The target was an antitoxin from Pseudomonadota, possibly a single domain of it: MNVVTFSELRAQLKKILDLSADQHEPVVVKRPNKETMVILSLRDFEALKETAYLLSNEANAARLRQSIRSLKQGKAQKKKLMED

The starting binder was an 85-residue minibinder: DKIMQFLNFLEKNIDLFVKSVNGDASEEVVKQLKELKEELGMTPKQAKVFDTLLETAKNEPKSRKFAMQLLVPHLRKVEIKKINQ

Predicted starting complex, target first:
Amino acid sequence: MNVVTFSELRAQLKKILDLSADQHEPVVVKRPNKETMVILSLRDFEALKETAYLLSNEANAARLRQSIRSLKQGKAQKKKLMED
Amino acid sequence: DKIMQFLNFLEKNIDLFVKSVNGDASEEVVKQLKELKEELGMTPKQAKVFDTLLETAKNEPKSRKFAMQLLVPHLRKVEIKKINQ
């Protein structure tokens, strides 16, 4: 993720857009005396929204926490089998 | 291994990430986010992004929730880069 000024964005618009999309990195645009802006690809915006939805409440967080624990448990079992 | 390190990072910080995604910019949450920033050991570029998003959340109420939401993938990416070193 990058922070650029408005002048930098204007001077290098194509390069900044292409890098943001190709690297999946949002761009934060600082403007003099104006609201901060963010540029991101539609795909990265949808991914951000999905993450926000999943983490939006305690029930979803608990389910995600359990999924993380299950993945850790499954990986430990695979390592144990390979060492035998 | 790298996958286990990343899963441990997520499990440790998921409650903080929930608060951040919901736009909680309270002093306690900001303190915890800054502590995590220090633990991760950010480059100057990564730190500038973190500081800019947190400043936006504090100073621009209409953008607060979205700025706090953006901190989560930023912190995740910083950890991934640290693990891959």

The site combined a helical stretch of the target, with hydrophobic Leu48, Leu55 and Ile68 and basic Arg65, Arg69, Lys72 and Lys75, and neighboring strands and loops. Binder helix 1 lay along the helical stretch, helix 3 met the target's N-terminus, and helix 4 covered its Val38 and Leu48. All structures and outcomes here were model predictions, untested by experiment. Each candidate carried swaps in the incumbent, the best binder so far.

Against the target, the p.Glu11Met candidate was predicted to perform worse than the incumbent. In helix 1, Glu11 had formed salt bridges with the target's Arg69 and Lys72. Methionine packed against target Arg65, Ile68 and Arg69, but this apparently could not replace charge pairing on so basic a surface.

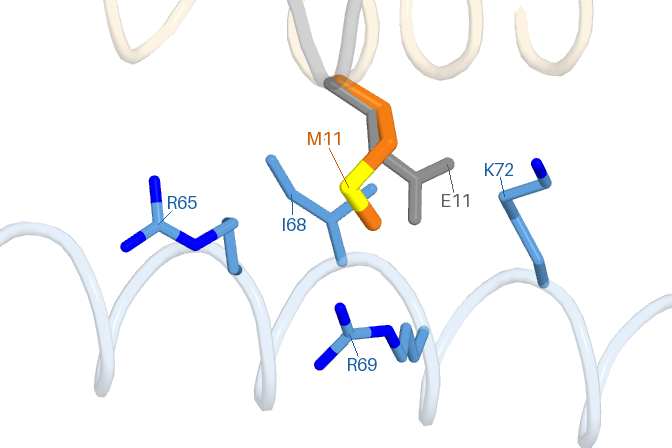
The p.Glu11Met swap near target Arg65, Ile68, Arg69 and Lys72, with the old side chain gray, the new one orange and target residues blue. Dashes in these pictures mark polar contacts in a single prediction; the text counts only contacts that most of the models share.

With p.Pro73Tyr in place, predicted binding was stronger. Proline, in helix 4, had touched only the target's Leu48, whereas tyrosine also reached its Pro26 and Ala47. The larger ring probably filled this hydrophobic patch better, and removing a proline may have steadied the helix. This candidate became the incumbent.

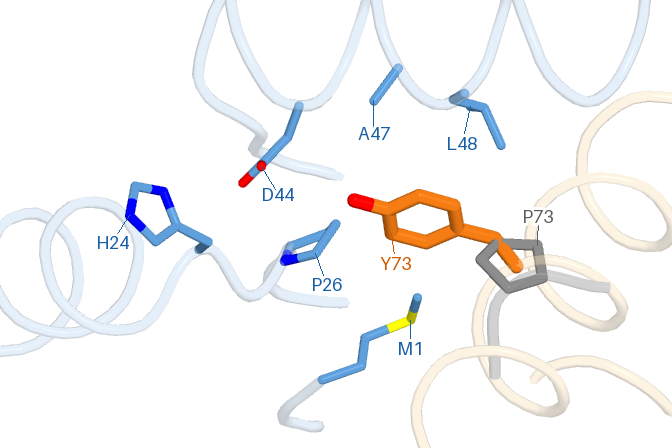
The p.Pro73Tyr swap beside target Pro26, Ala47 and Leu48.

Modeled next were p.Tyr73Ala and p.Lys77Glu, which appeared to impair binding severely, leaving no reliable pose. Alanine removed the ring, while glutamate put a negative charge where Lys77 had bonded to the target's His24 backbone and acidic Glu25. Either change could have been responsible.

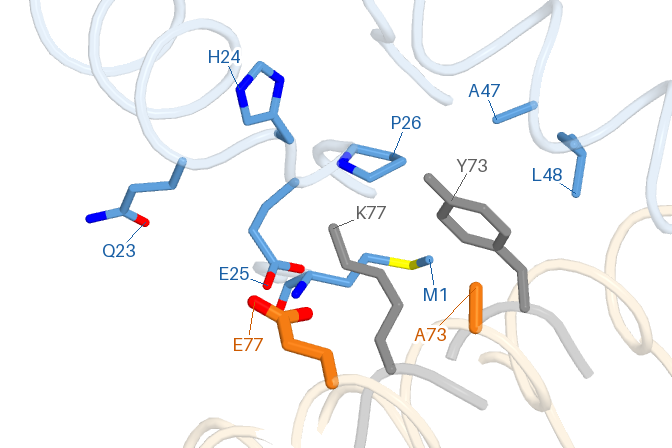
The p.Tyr73Ala and p.Lys77Glu swaps, laid onto the earlier pose, near target His24, Glu25, Pro26 and Leu48.

On taking p.Asn8Asp, the binder was expected to engage the target far less well. Asn8, in helix 1, had hydrogen-bonded to the target's Lys72, and the variant could not be placed with confidence. The contacts did not explain this, since aspartate would ordinarily suit a neighboring lysine.

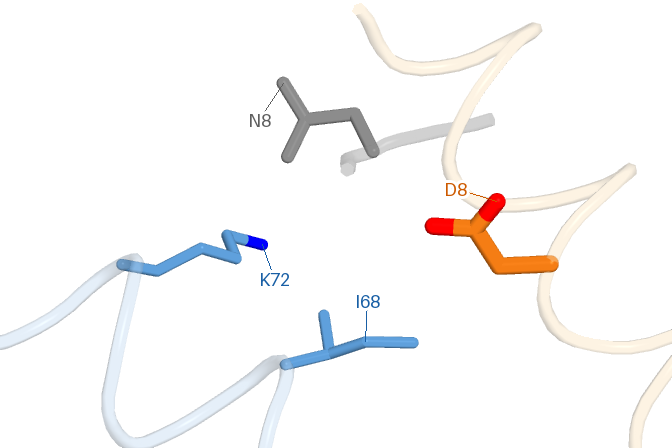
The p.Asn8Asp swap, laid onto the earlier pose, near target Ile68 and Lys72.

Computed for p.Glu60Val, p.Tyr73His and p.Arg76Gln together was weaker binding. Valine gave up the binder loop's hydrogen bonds to target Thr36, histidine retained only target Leu48, and glutamine lost a marginal contact with target Thr51. The first two losses looked more serious, but neither was isolated.

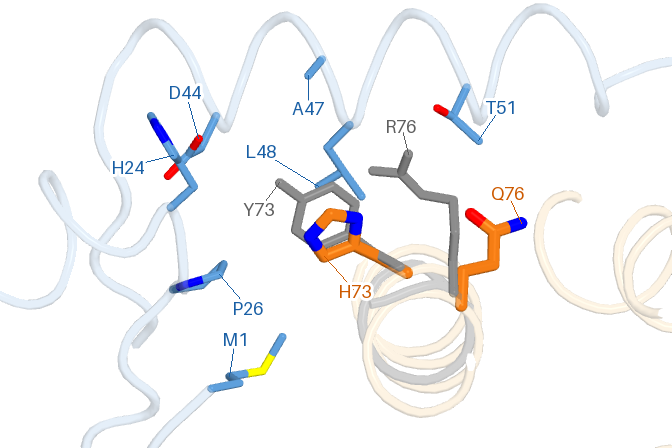
The p.Tyr73His and p.Arg76Gln swaps near target Pro26, Ala47, Leu48 and Thr51.

For the binder carrying p.Asn8Asp, p.Ala47Ser and p.Arg76Ile, modeled association was favored over the incumbent's. Asp8 now formed a salt bridge with the target's Lys72. Binder position 47 made no lasting contact before or after, and position 76 still only grazed target Thr51. Because Asp8 alone had fared so badly, the bridge could not simply take the credit. All three swaps were carried forward.

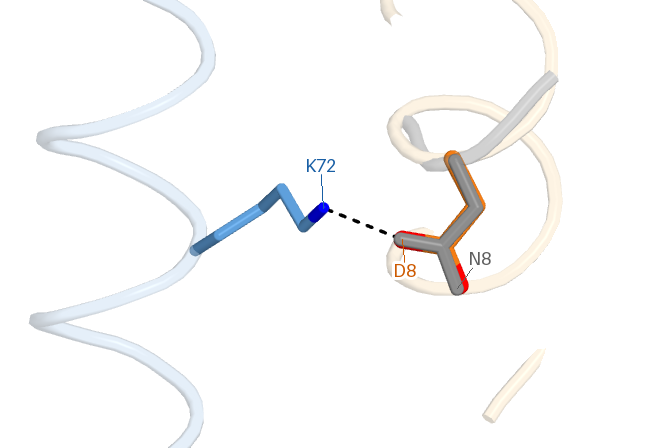
The p.Asn8Asp swap beside target Lys72.

The candidate combining p.Phe17Val, p.Val21Lys and p.Val49Tyr was predicted to perform far worse, with no trustworthy pose. Binder Phe17 and Val21 had rested on the target's Leu55, and Val49 on its Met1, Asn2 and Val3. Lost hydrophobic bulk, a charge against leucine and crowding by tyrosine were all plausible causes.

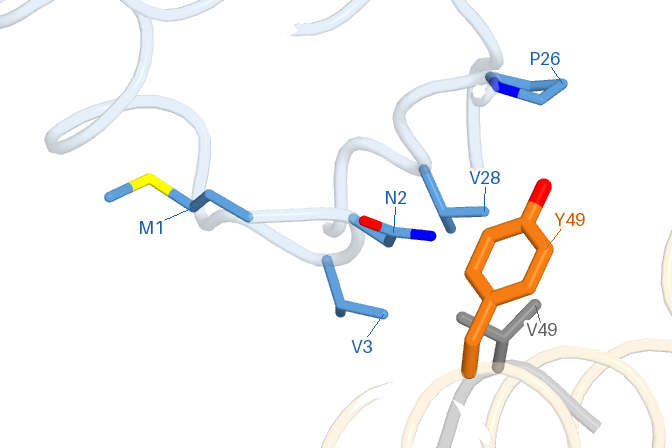
The p.Val49Tyr swap near target Met1, Asn2 and Val3.

With p.Asp15Met and p.Lys77Arg, computed binding was about the same. Methionine traded a salt bridge to the target's Arg65 for packing against it. Arginine kept the hydrogen bond to the target's His24 backbone and paired with its Glu25, which the incumbent's lysine no longer did. A loss and a gain may have canceled, and the incumbent stayed.

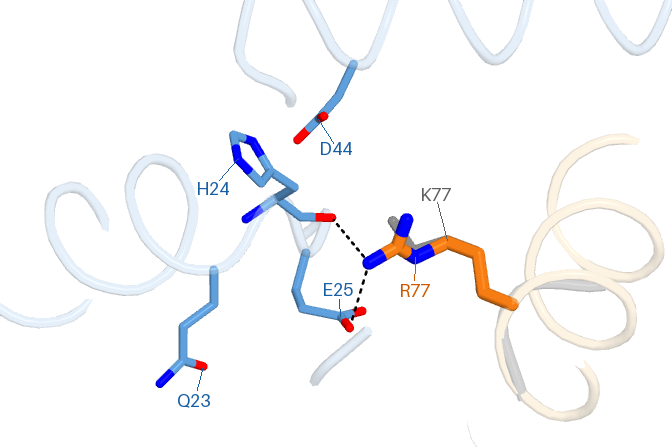
The p.Lys77Arg swap near target His24, Glu25 and Asp44.

The p.Ile83Val swap appeared in the model to leave binding unaffected and was not kept. Neither side chain, near the end of helix 4, made steady contact with the target.

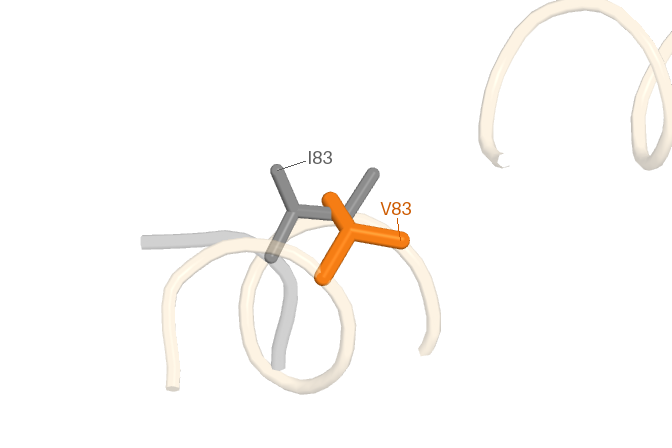
The p.Ile83Val swap, with no target residue close enough to draw.

Given p.Gln69Ala and p.Leu70Gln, the binder's engagement was expected to be greatly impaired, and no dependable pose emerged. In helix 4, Gln69 had leaned on the target's Ala52, and Leu70 on its Val38 and Leu48. A polar amide probably suited that greasy surface poorly, although the alanine may also have contributed.

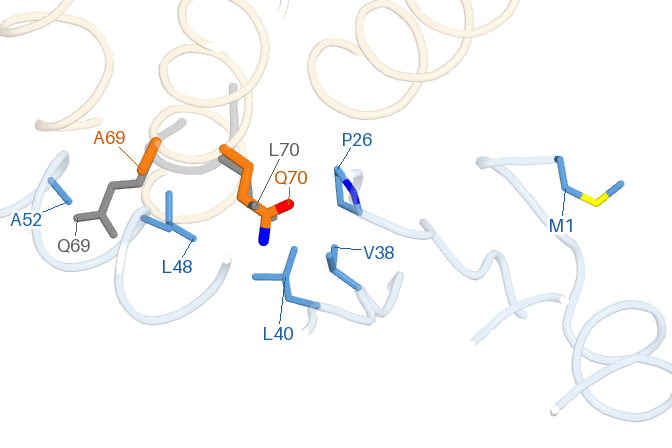
The p.Gln69Ala and p.Leu70Gln swaps near target Val38, Leu48 and Ala52.

The calculation for p.Leu7Tyr gave essentially unaltered binding. Tyrosine kept leucine's packing on the target's Ile68 and Leu71 but lost its Lys72, and some other helix 1 contacts lapsed. The ring seemed tolerated without adding anything, so leucine stayed.

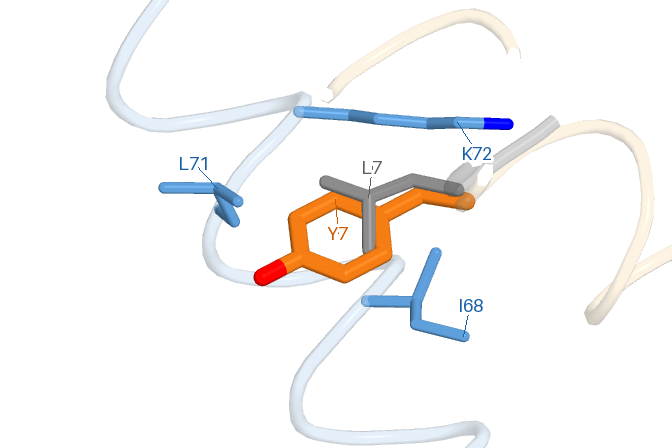
The p.Leu7Tyr swap beside target Ile68, Leu71 and Lys72.

With p.Ser20Val and p.Ile83Val, predicted association was favored, and this candidate became the incumbent. Neither position held a steady target contact, but neighboring Val21 regained packing on the target's Ala52. Since Val83 alone had been neutral, Val20 was the likelier cause, perhaps by settling helix 1.

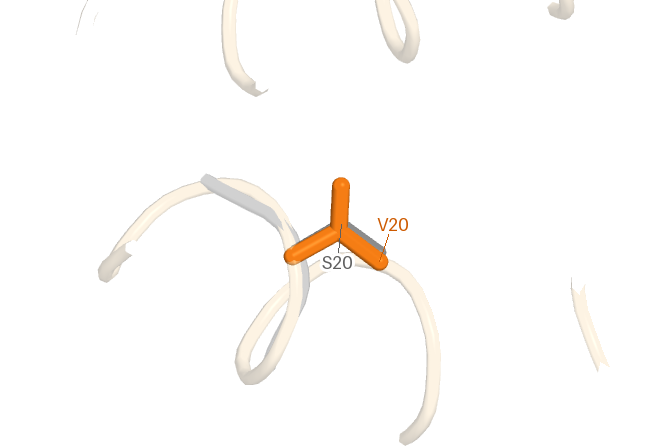
The p.Ser20Val swap, with no target residue close enough to draw.

The p.Val21Met and p.Lys45Ser candidate was predicted to perform worse. Methionine added the target's Thr51 to valine's contacts with Ala52 and Leu55, but binder Gln69 lost its hold on that alanine. Serine, in helix 3, scarcely reached target Asn2, against which lysine had packed. Either crowding or the shortened side chain might have been the cost.

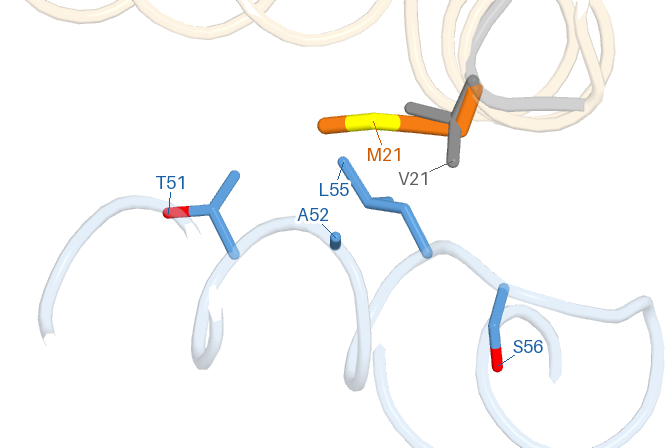
The p.Val21Met swap near target Thr51, Ala52 and Leu55.

With p.Ala25Phe, p.Thr56Ser and p.Lys65Glu in place, modeled binding was about the same, and none was kept. Binder positions 25 and 65 had no persistent target contact either way. In helix 3, Ser56 still touched the target's Thr36 but lacked threonine's hydrogen bond to it.

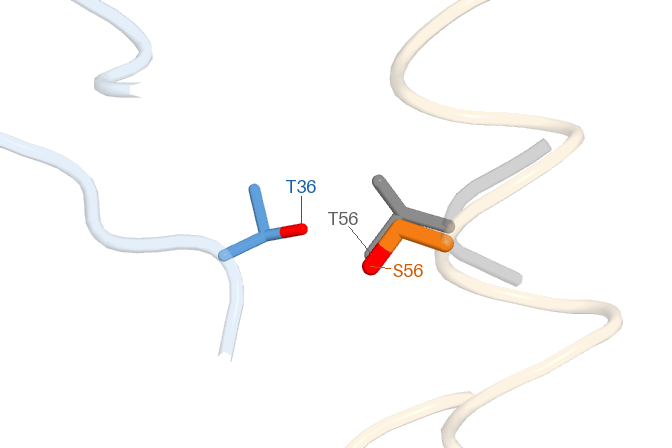
The p.Thr56Ser swap beside target Thr36.

When p.Asp8Trp was modeled, it appeared to impair binding. The salt bridge to the target's Lys72 vanished, and the bulky ring only brushed that lysine. In this background, a small acidic side chain seemed the better partner.

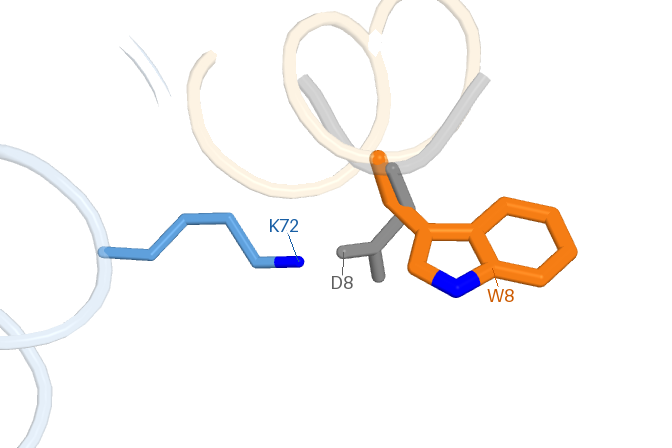
The p.Asp8Trp swap beside target Lys72.

With p.Thr56Ser alone, engagement was expected to be preserved. Packing on the target's Thr36 remained without the hydrogen bond, and binder Lys77 lost a salt bridge that it had by then formed with target Asp44. Neither bond seemed essential, and the incumbent stood.

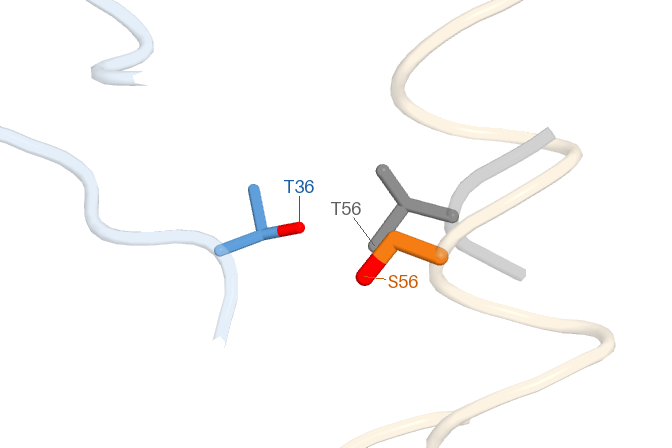
The p.Thr56Ser swap next to target Thr36.

Computed binding for p.Lys58Leu was unaltered. This helix 3 position made no steady target contact as either residue, which probably explained why losing its charge mattered little. The swap was dropped.

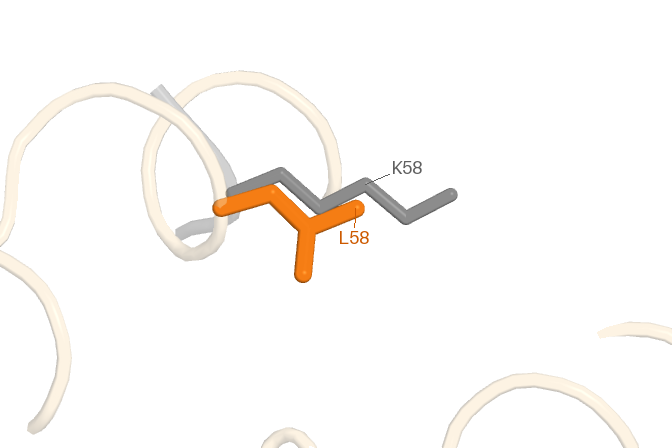
The p.Lys58Leu swap, with no target residue close enough to draw.

For the binder carrying p.Thr56Ser and p.Met68Gly, predicted association was on par with the incumbent's. Serine now hardly reached the target's Thr36, and binder position 68, in helix 4, had no stable contact before or after. Glycine often destabilizes helices, but no net penalty showed. The incumbent remained.

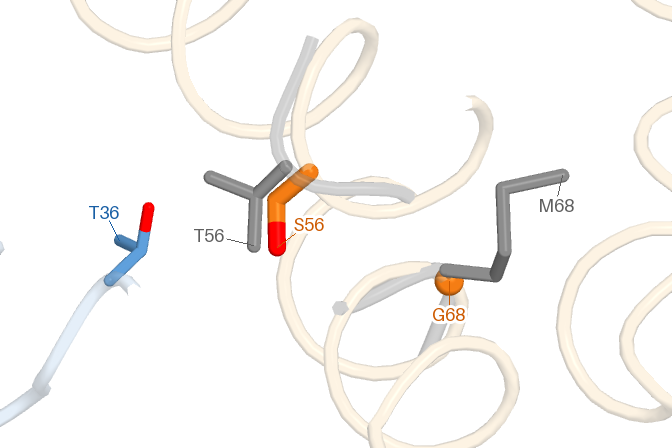
The p.Thr56Ser and p.Met68Gly swaps, shown with target Thr36.

The best design overall carried p.Asn8Asp, p.Ser20Val, p.Ala47Ser, p.Pro73Tyr, p.Arg76Ile and p.Ile83Val. It was predicted to bind far better than the starting binder, through a confidently modeled interface: DKIMQFLDFLEKNIDLFVKVVNGDASEEVVKQLKELKEELGMTPKQSKVFDTLLETAKNEPKSRKFAMQLLVYHLIKVEIKKVNQ

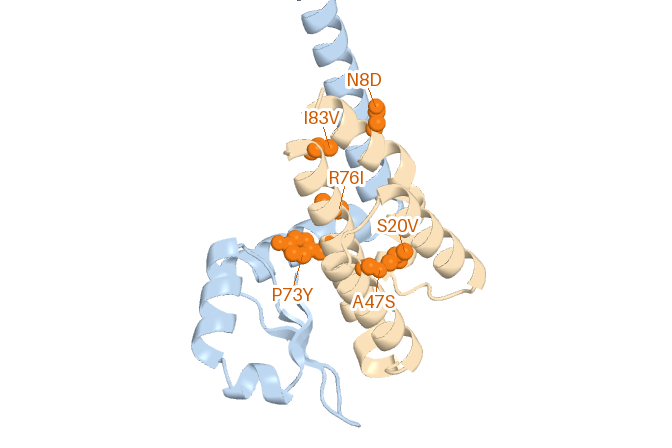
The final complex, with the target pale blue, the binder pale orange and the changed side chains as orange spheres.

The predictions favored a binder that met the target's hydrophobic surfaces with fitting nonpolar side chains. The clearest case was a large aromatic at binder position 73, where tyrosine covered target Pro26, Ala47 and Leu48 and finally also hydrogen-bonded to Asp44. Leu70 against target Val38 and Leu48, Phe17 and Val21 against target Leu55, and Val49 at the target's N-terminus looked worth keeping, although they were only changed in groups. Binder position 7 accepted leucine or tyrosine, and Val20 seemed to help indirectly.

Around that core, the predictions favored complementary polar groups: Glu11 facing target Arg69 and Lys72, a basic residue at binder position 77, and probably Glu60 at target Thr36. Asp8 suited target Lys72, but only with accompanying swaps. Binder positions 56, 58 and 83 tolerated the changes tried. The things to avoid were trading the acids at binder positions 8 and 11 for hydrophobic bulk and, less certainly, shrinking the ring at 73, reversing the charge at 77 or putting polar side chains against the target's leucines.